# A minibinder against ureidoglycolate hydrolase

A tyrosine on a strand, with loop prolines nearby, marks this site on ureidoglycolate hydrolase from Sulfobacillus. The minibinder lays helix 1 across the tyrosine and helix 3 along the neighbouring loops.

Target sequence: MITDTELIIPVIPATEETIAPFGILLSPNVLKPGLPIPFYQGSVEEGANLDFVCNGRPVIRTARISYREPEVIWLEHHKILTQVFIGLGNVPFVMVLGEPTSESVPDLNRVKAFYFPGGHGVMLWQKVWHDFPLAVSEPVTIFTINSEEVVDALASQPVPQDMATGDVYKLHVKTHTGKTLRVSF

Starting binder: SENLSESDKQAVRQVELLKLALEAAKNGDDFEDVLAKADVDDGSSAASIAESRARGRRAYAIFKKLAQQ

All structures and binding effects here come from computation, not experiment. Each variant is made from the running best, and its edit is carried forward only where stated.

## Helix 1 at the tyrosine and prolines

We begin with p.Ala11Ile, where the binder's alanine rests against target Pro13 and Pro117. Computed against the starting design, it is strongly negative for binding. The variant cannot be placed reliably on the target, probably because a branched side chain needs more room than the prolines leave.

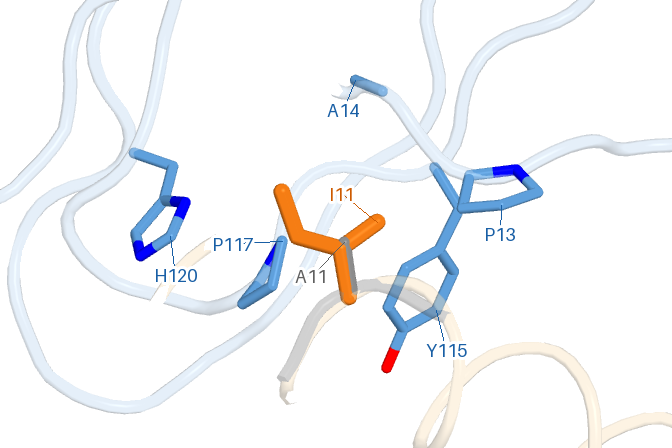
The p.Ala11Ile variant laid onto the earlier pose, with the old side chain gray, the new one orange, and target residues including Pro13, Tyr115 and Pro117 blue. Only one of the repeated predictions is pictured each time, with dashes for its possible hydrogen bonds; the text counts only contacts that most of the models share.

A turn along, p.Gln14Glu changes a glutamine that hydrogen-bonds to target Tyr115 and lies against it and Pro117. Bearing this edit, the binder is predicted to bind more strongly, and it becomes the running best. Glutamate keeps the Tyr115 contacts, and its carboxylate may be the better acceptor for the hydroxyl. Contacts also shift elsewhere, with binder Arg55 losing its salt bridge to target Glu138.

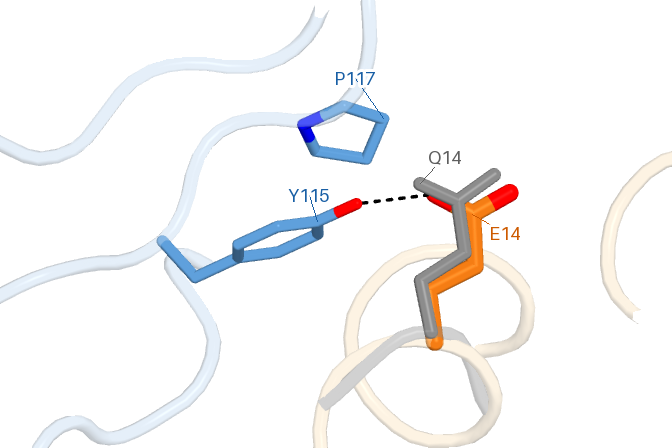
The p.Gln14Glu edit beside target Tyr115 and Pro117.

With p.Glu14Leu, that partner of Tyr115 becomes a hydrocarbon. If I had to sum up the prediction, it would be far worse. No dependable pose emerges. Leucine cannot hydrogen-bond to the hydroxyl, which suggests that this bond helps position the helix.

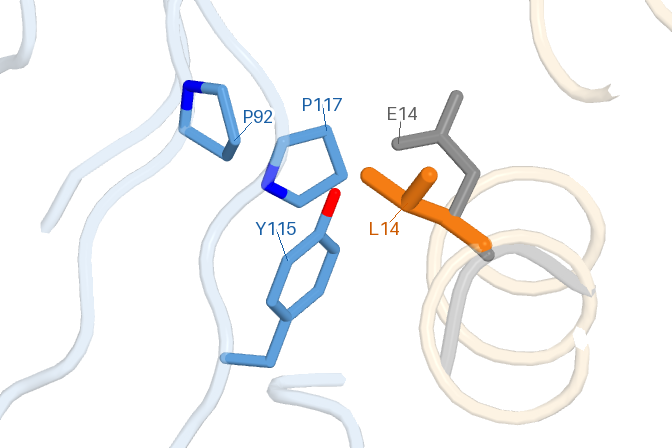
The p.Glu14Leu variant laid onto the earlier pose, near target Pro92, Tyr115 and Pro117.

## Helix 3 along the serine loop

The p.Ala59Arg edit enlarges a binder residue that only grazes target Ser137. Introduced here, it impairs predicted binding. The arginine reaches target Val136, and helix 1 gains contacts with target Val11 and Phe185, so the contacts do not explain the decline. Bulk or positive charge may suit this spot poorly.

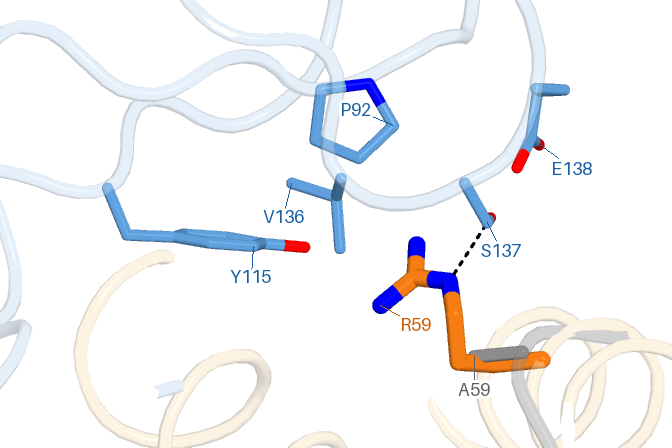
The p.Ala59Arg edit near target Val136, Ser137 and Glu138.

Two turns on, p.Leu66Arg replaces a leucine lying against target Tyr67. The edit greatly enhances predicted affinity and joins Glu14 in the running best. Arginine keeps the ring contact and adds a hydrogen bond to the backbone of target Ser137. Its long stem and polar tip probably let it do both jobs.

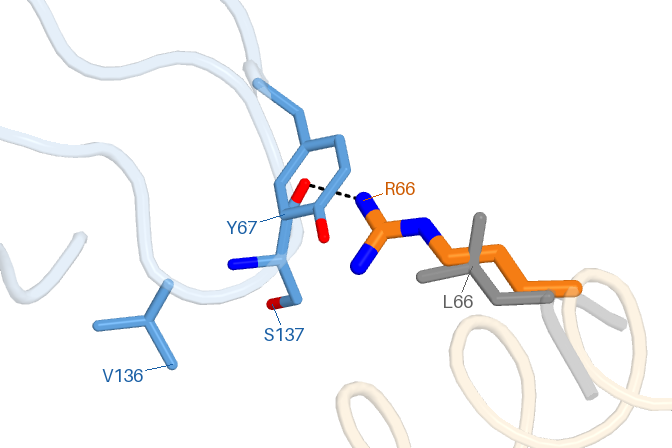
The p.Leu66Arg edit with target Tyr67, Val136 and Ser137.

## Contacts with the target's rings

On helix 1, p.Val12Gln alters a valine that touches target Pro13. This variant shows reduced binding in the model. Glutamine still meets the proline, so no lost contact accounts for it, though a compact nonpolar group may match that ring better.

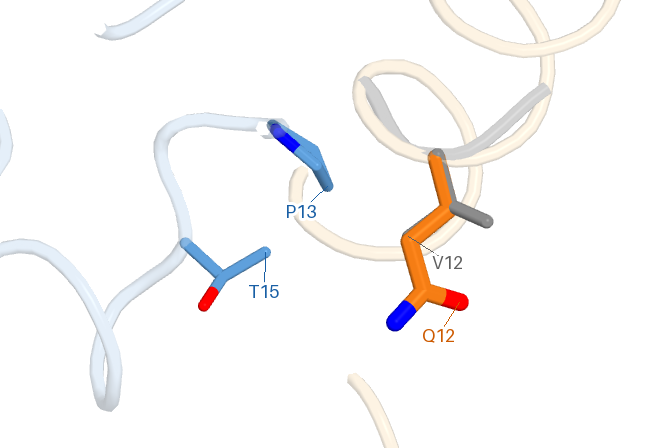
The p.Val12Gln edit beside target Pro13 and Thr15.

On helix 3, p.Arg66Tyr replaces the arginine spanning target Tyr67 and the Ser137 backbone. Against the running best, the computed effect is strongly negative. Tyrosine, like the earlier leucine, touches Tyr67 without making the backbone bond, so arginine's advantage likely lies in its charged, hydrogen-donating tip.

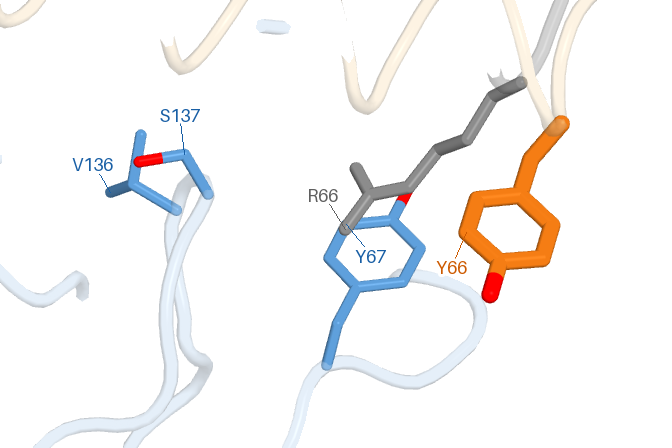
The p.Arg66Tyr edit with target Tyr67, Val136 and Ser137.

## The asparagine beside helix 3

Earlier in that helix, p.Glu51Arg reverses the charge of a residue hydrogen-bonded to target Asn90. In this binder, it has essentially no effect on predicted binding. Arg51 finds no lasting partner, while binder Arg55 moves its hydrogen bond to the Asn90 backbone and regains the Glu138 salt bridge. These changes may offset one another.

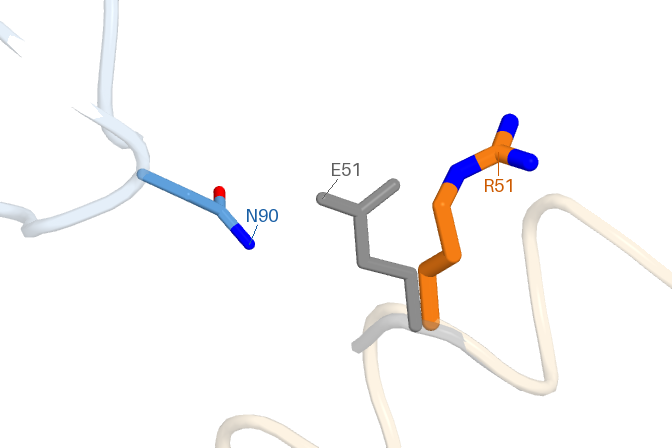
The p.Glu51Arg edit beside target Asn90.

## The middle of helix 1

The p.Leu20Met edit changes a binder leucine with no persistent target contact. It is about neutral for predicted affinity. Methionine does not engage the target either, which is presumably why the exchange matters so little.

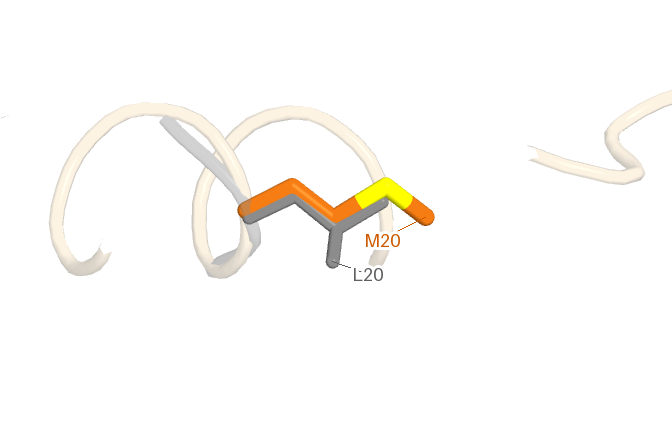
The p.Leu20Met edit, with no target residue close enough to draw.

With p.Val15Met, we lengthen a binder side chain seated against target Pro13 and Tyr115. The variant shows weaker modelled binding. Methionine keeps both contacts and extends to target Val11 and Ile12, so the contacts alone give no explanation. Perhaps valine already fits, and the flexible replacement costs more to hold still.

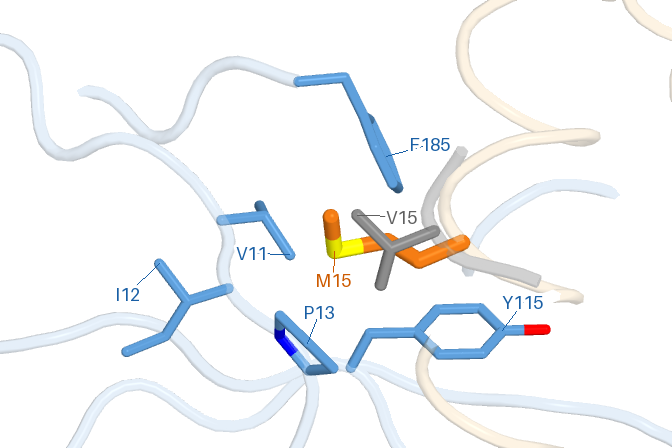
The p.Val15Met edit among target Val11, Ile12, Pro13 and Tyr115.

## Facing the target's glutamates

On helix 3, p.Arg58Lys shortens a residue salt-bridged to target Glu138. In a word, the prediction is neutral. Lysine only brushes the glutamate, suggesting that this bridge is dispensable or that a nearby positive charge is enough.

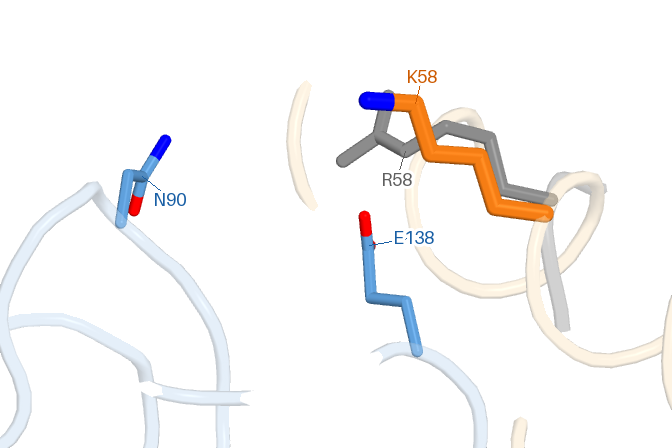
The p.Arg58Lys edit with target Asn90 and Glu138.

Near the start of helix 1, p.Asp8Ser replaces an aspartate that touches target Thr15 and hydrogen-bonds to the Glu16 backbone, close to that glutamate's like charge. Once introduced, it impairs computed binding. Serine keeps both contacts and removes the repulsion, and binder Ser7 gains a hydrogen bond to target Ser27. The contacts leave this result unexplained.

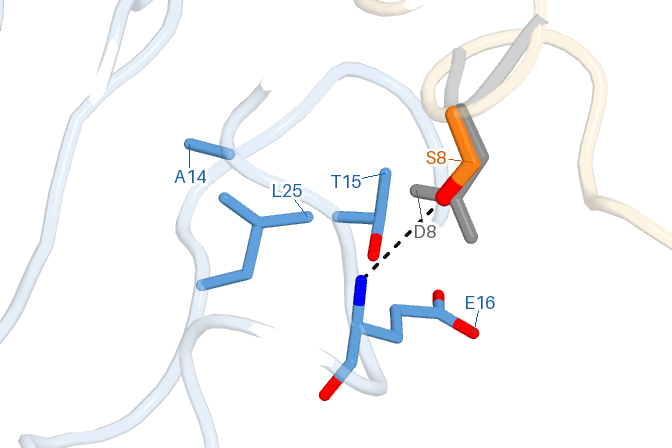
The p.Asp8Ser edit near target Thr15 and Glu16.

The p.Asp8Glu edit instead keeps the charge beside Thr15 and Glu16 and adds a methylene. It reduces expected affinity. The backbone bond and nearby like charge persist, and the side chain now leans on Glu16 as well. Taken with serine, this suggests a preference for aspartate's particular combination of length and charge.

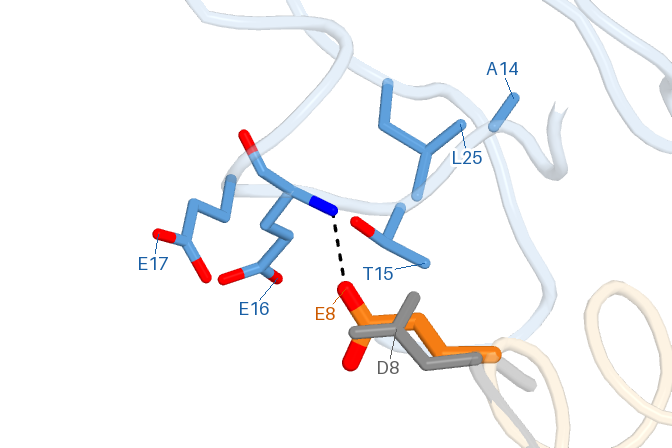
The p.Asp8Glu edit near target Thr15, Glu16 and Glu17.

## Helix 3 over target Val136 and Ser137

With p.Ala59Asp, a short acid replaces the binder alanine that skims target Ser137. The computed effect is positive for binding, and Asp59 enters the running best. It sits against Ser137 and hydrogen-bonds to it, while binder Arg55 recovers its Glu138 salt bridge and switches to the Asn90 backbone. A short acceptor seems to suit the serine in a way that arginine does not.

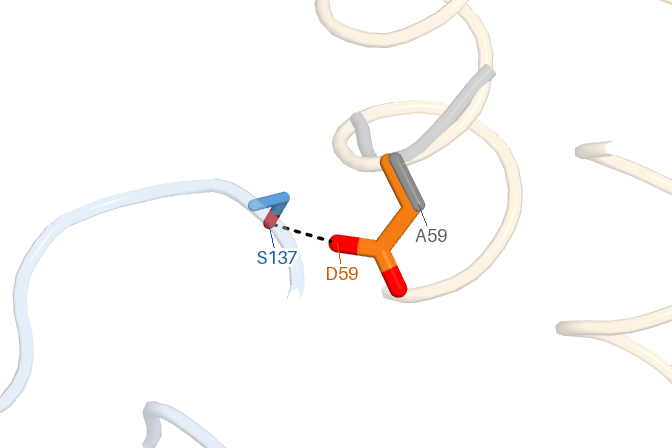
The p.Ala59Asp edit beside target Ser137.

One turn along, p.Phe63Asn removes a binder ring that covers target Val136 and Ser137. With this edit, the binder is expected to bind much less strongly. Asparagine holds no stable contact, the pose shifts, and binder Asp59 no longer nestles against Ser137. The ring probably seats this part of the helix.

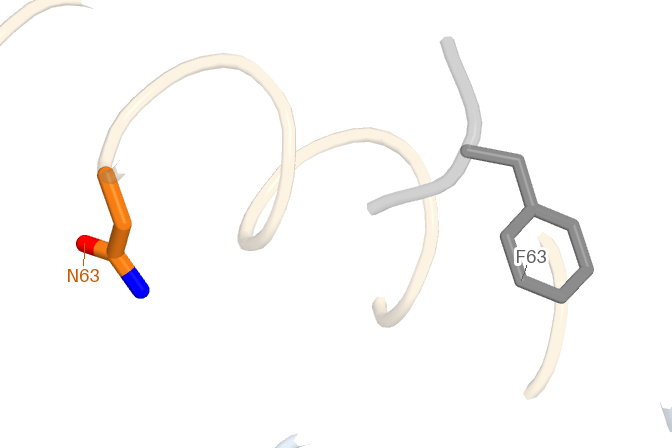
The p.Phe63Asn edit with the old binder laid onto the new pose and no target residue close enough to draw.

The p.Asp59Leu edit swaps the aspartate bonded to target Ser137 for a nonpolar residue of similar shape. My one-word summary of the prediction is worse. Leucine makes only glancing contact with Val136 and Ser137, and other contacts drop away, including that of binder Leu18 with Val136. The missing hydrogen bond is the likely cause.

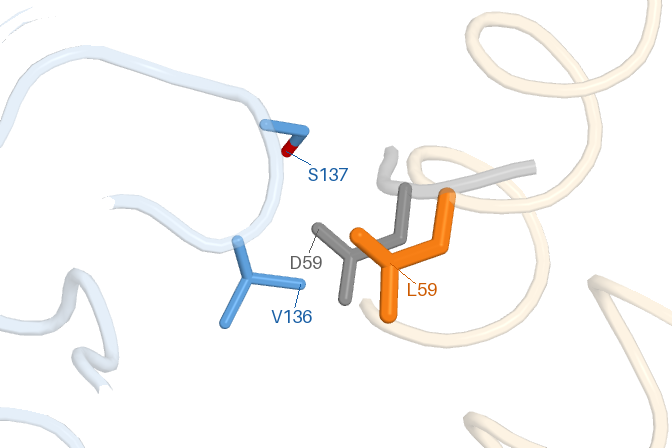
The p.Asp59Leu edit with target Val136 and Ser137.

## The binder's amino-terminal end

In the loop before helix 1, p.Ser5His changes a serine hydrogen-bonded to target Asn29. Placed in this binder, it leaves predicted binding about the same. Histidine keeps the bond and lies against target Glu16 and Asn29, but extra contact from this loop apparently adds little.

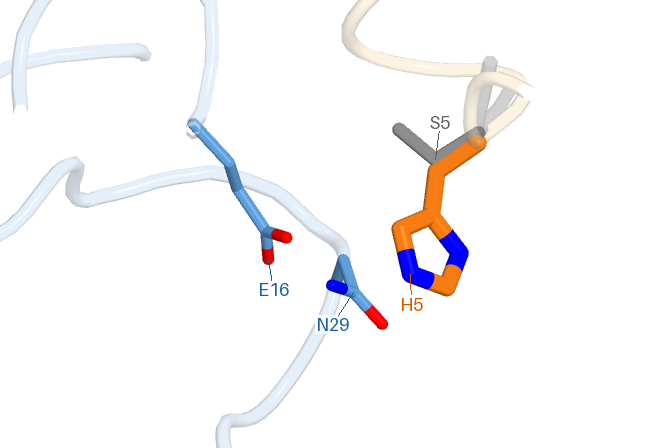
The p.Ser5His edit with target Glu16 and Asn29.

The p.Ala11Leu edit returns to the alanine against target Pro13 and Pro117. It sharply reduces predicted affinity. Leucine touches Thr15 and Pro117 but leaves Pro13, and binder Ser5 and Asp8 lose their hydrogen bonds to the target. Since leucine is comfortable in helices, the trouble it shares with isoleucine is probably size.

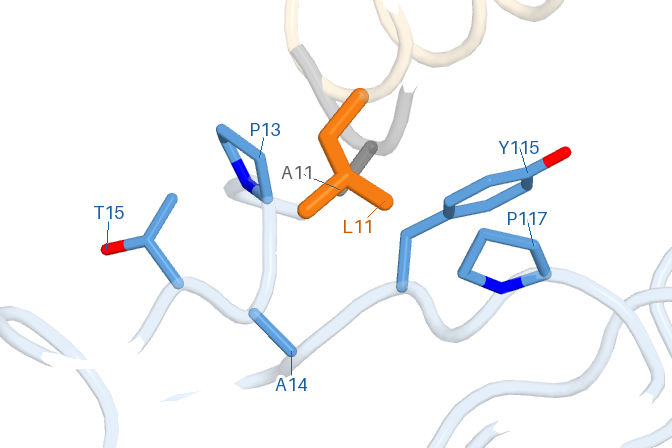
The p.Ala11Leu edit among target Pro13, Thr15 and Pro117.

## The whole interface

The best design overall carries p.Gln14Glu/p.Ala59Asp/p.Leu66Arg. Its predicted binding is far better than the start's, and its interface is modelled with confidence.

Final binder: SENLSESDKQAVREVELLKLALEAAKNGDDFEDVLAKADVDDGSSAASIAESRARGRRDYAIFKKRAQQ

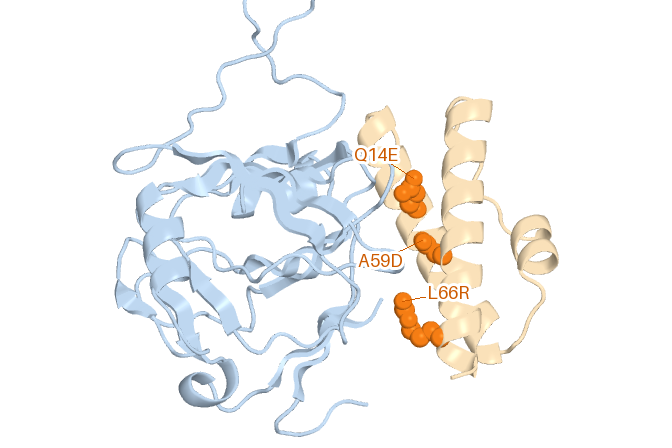
The final complex, with the target pale blue, the binder pale orange, and side chains that differ from the start as orange spheres.

On binder helix 1, the predictions favor a small Ala11 against the target's prolines, compact nonpolar Val12 and Val15 at Pro13, Glu14 hydrogen-bonded to Tyr115, and Asp8 at the Glu16 backbone. On helix 3, they favor a short acceptor, Asp59, at target Ser137, an aromatic Phe63 over Val136 and Ser137, and Arg66 along Tyr67. That arginine's backbone bond is absent from the final model, so the source of its advantage remains uncertain. Binder Leu18, Leu22, Arg55 and Ile62 also line the interface, though no variant tests them.

Binder positions 5, 20, 51 and 58 tolerate the edits tried. The predictions argue against bulk at 11, longer side chains at 12 and 15, leucine at 14 or 59, arginine at 59, and giving up Asp8, Phe63 or Arg66. At this site they favor side chains matched in size and chemistry to their partners over those that simply touch more of the target.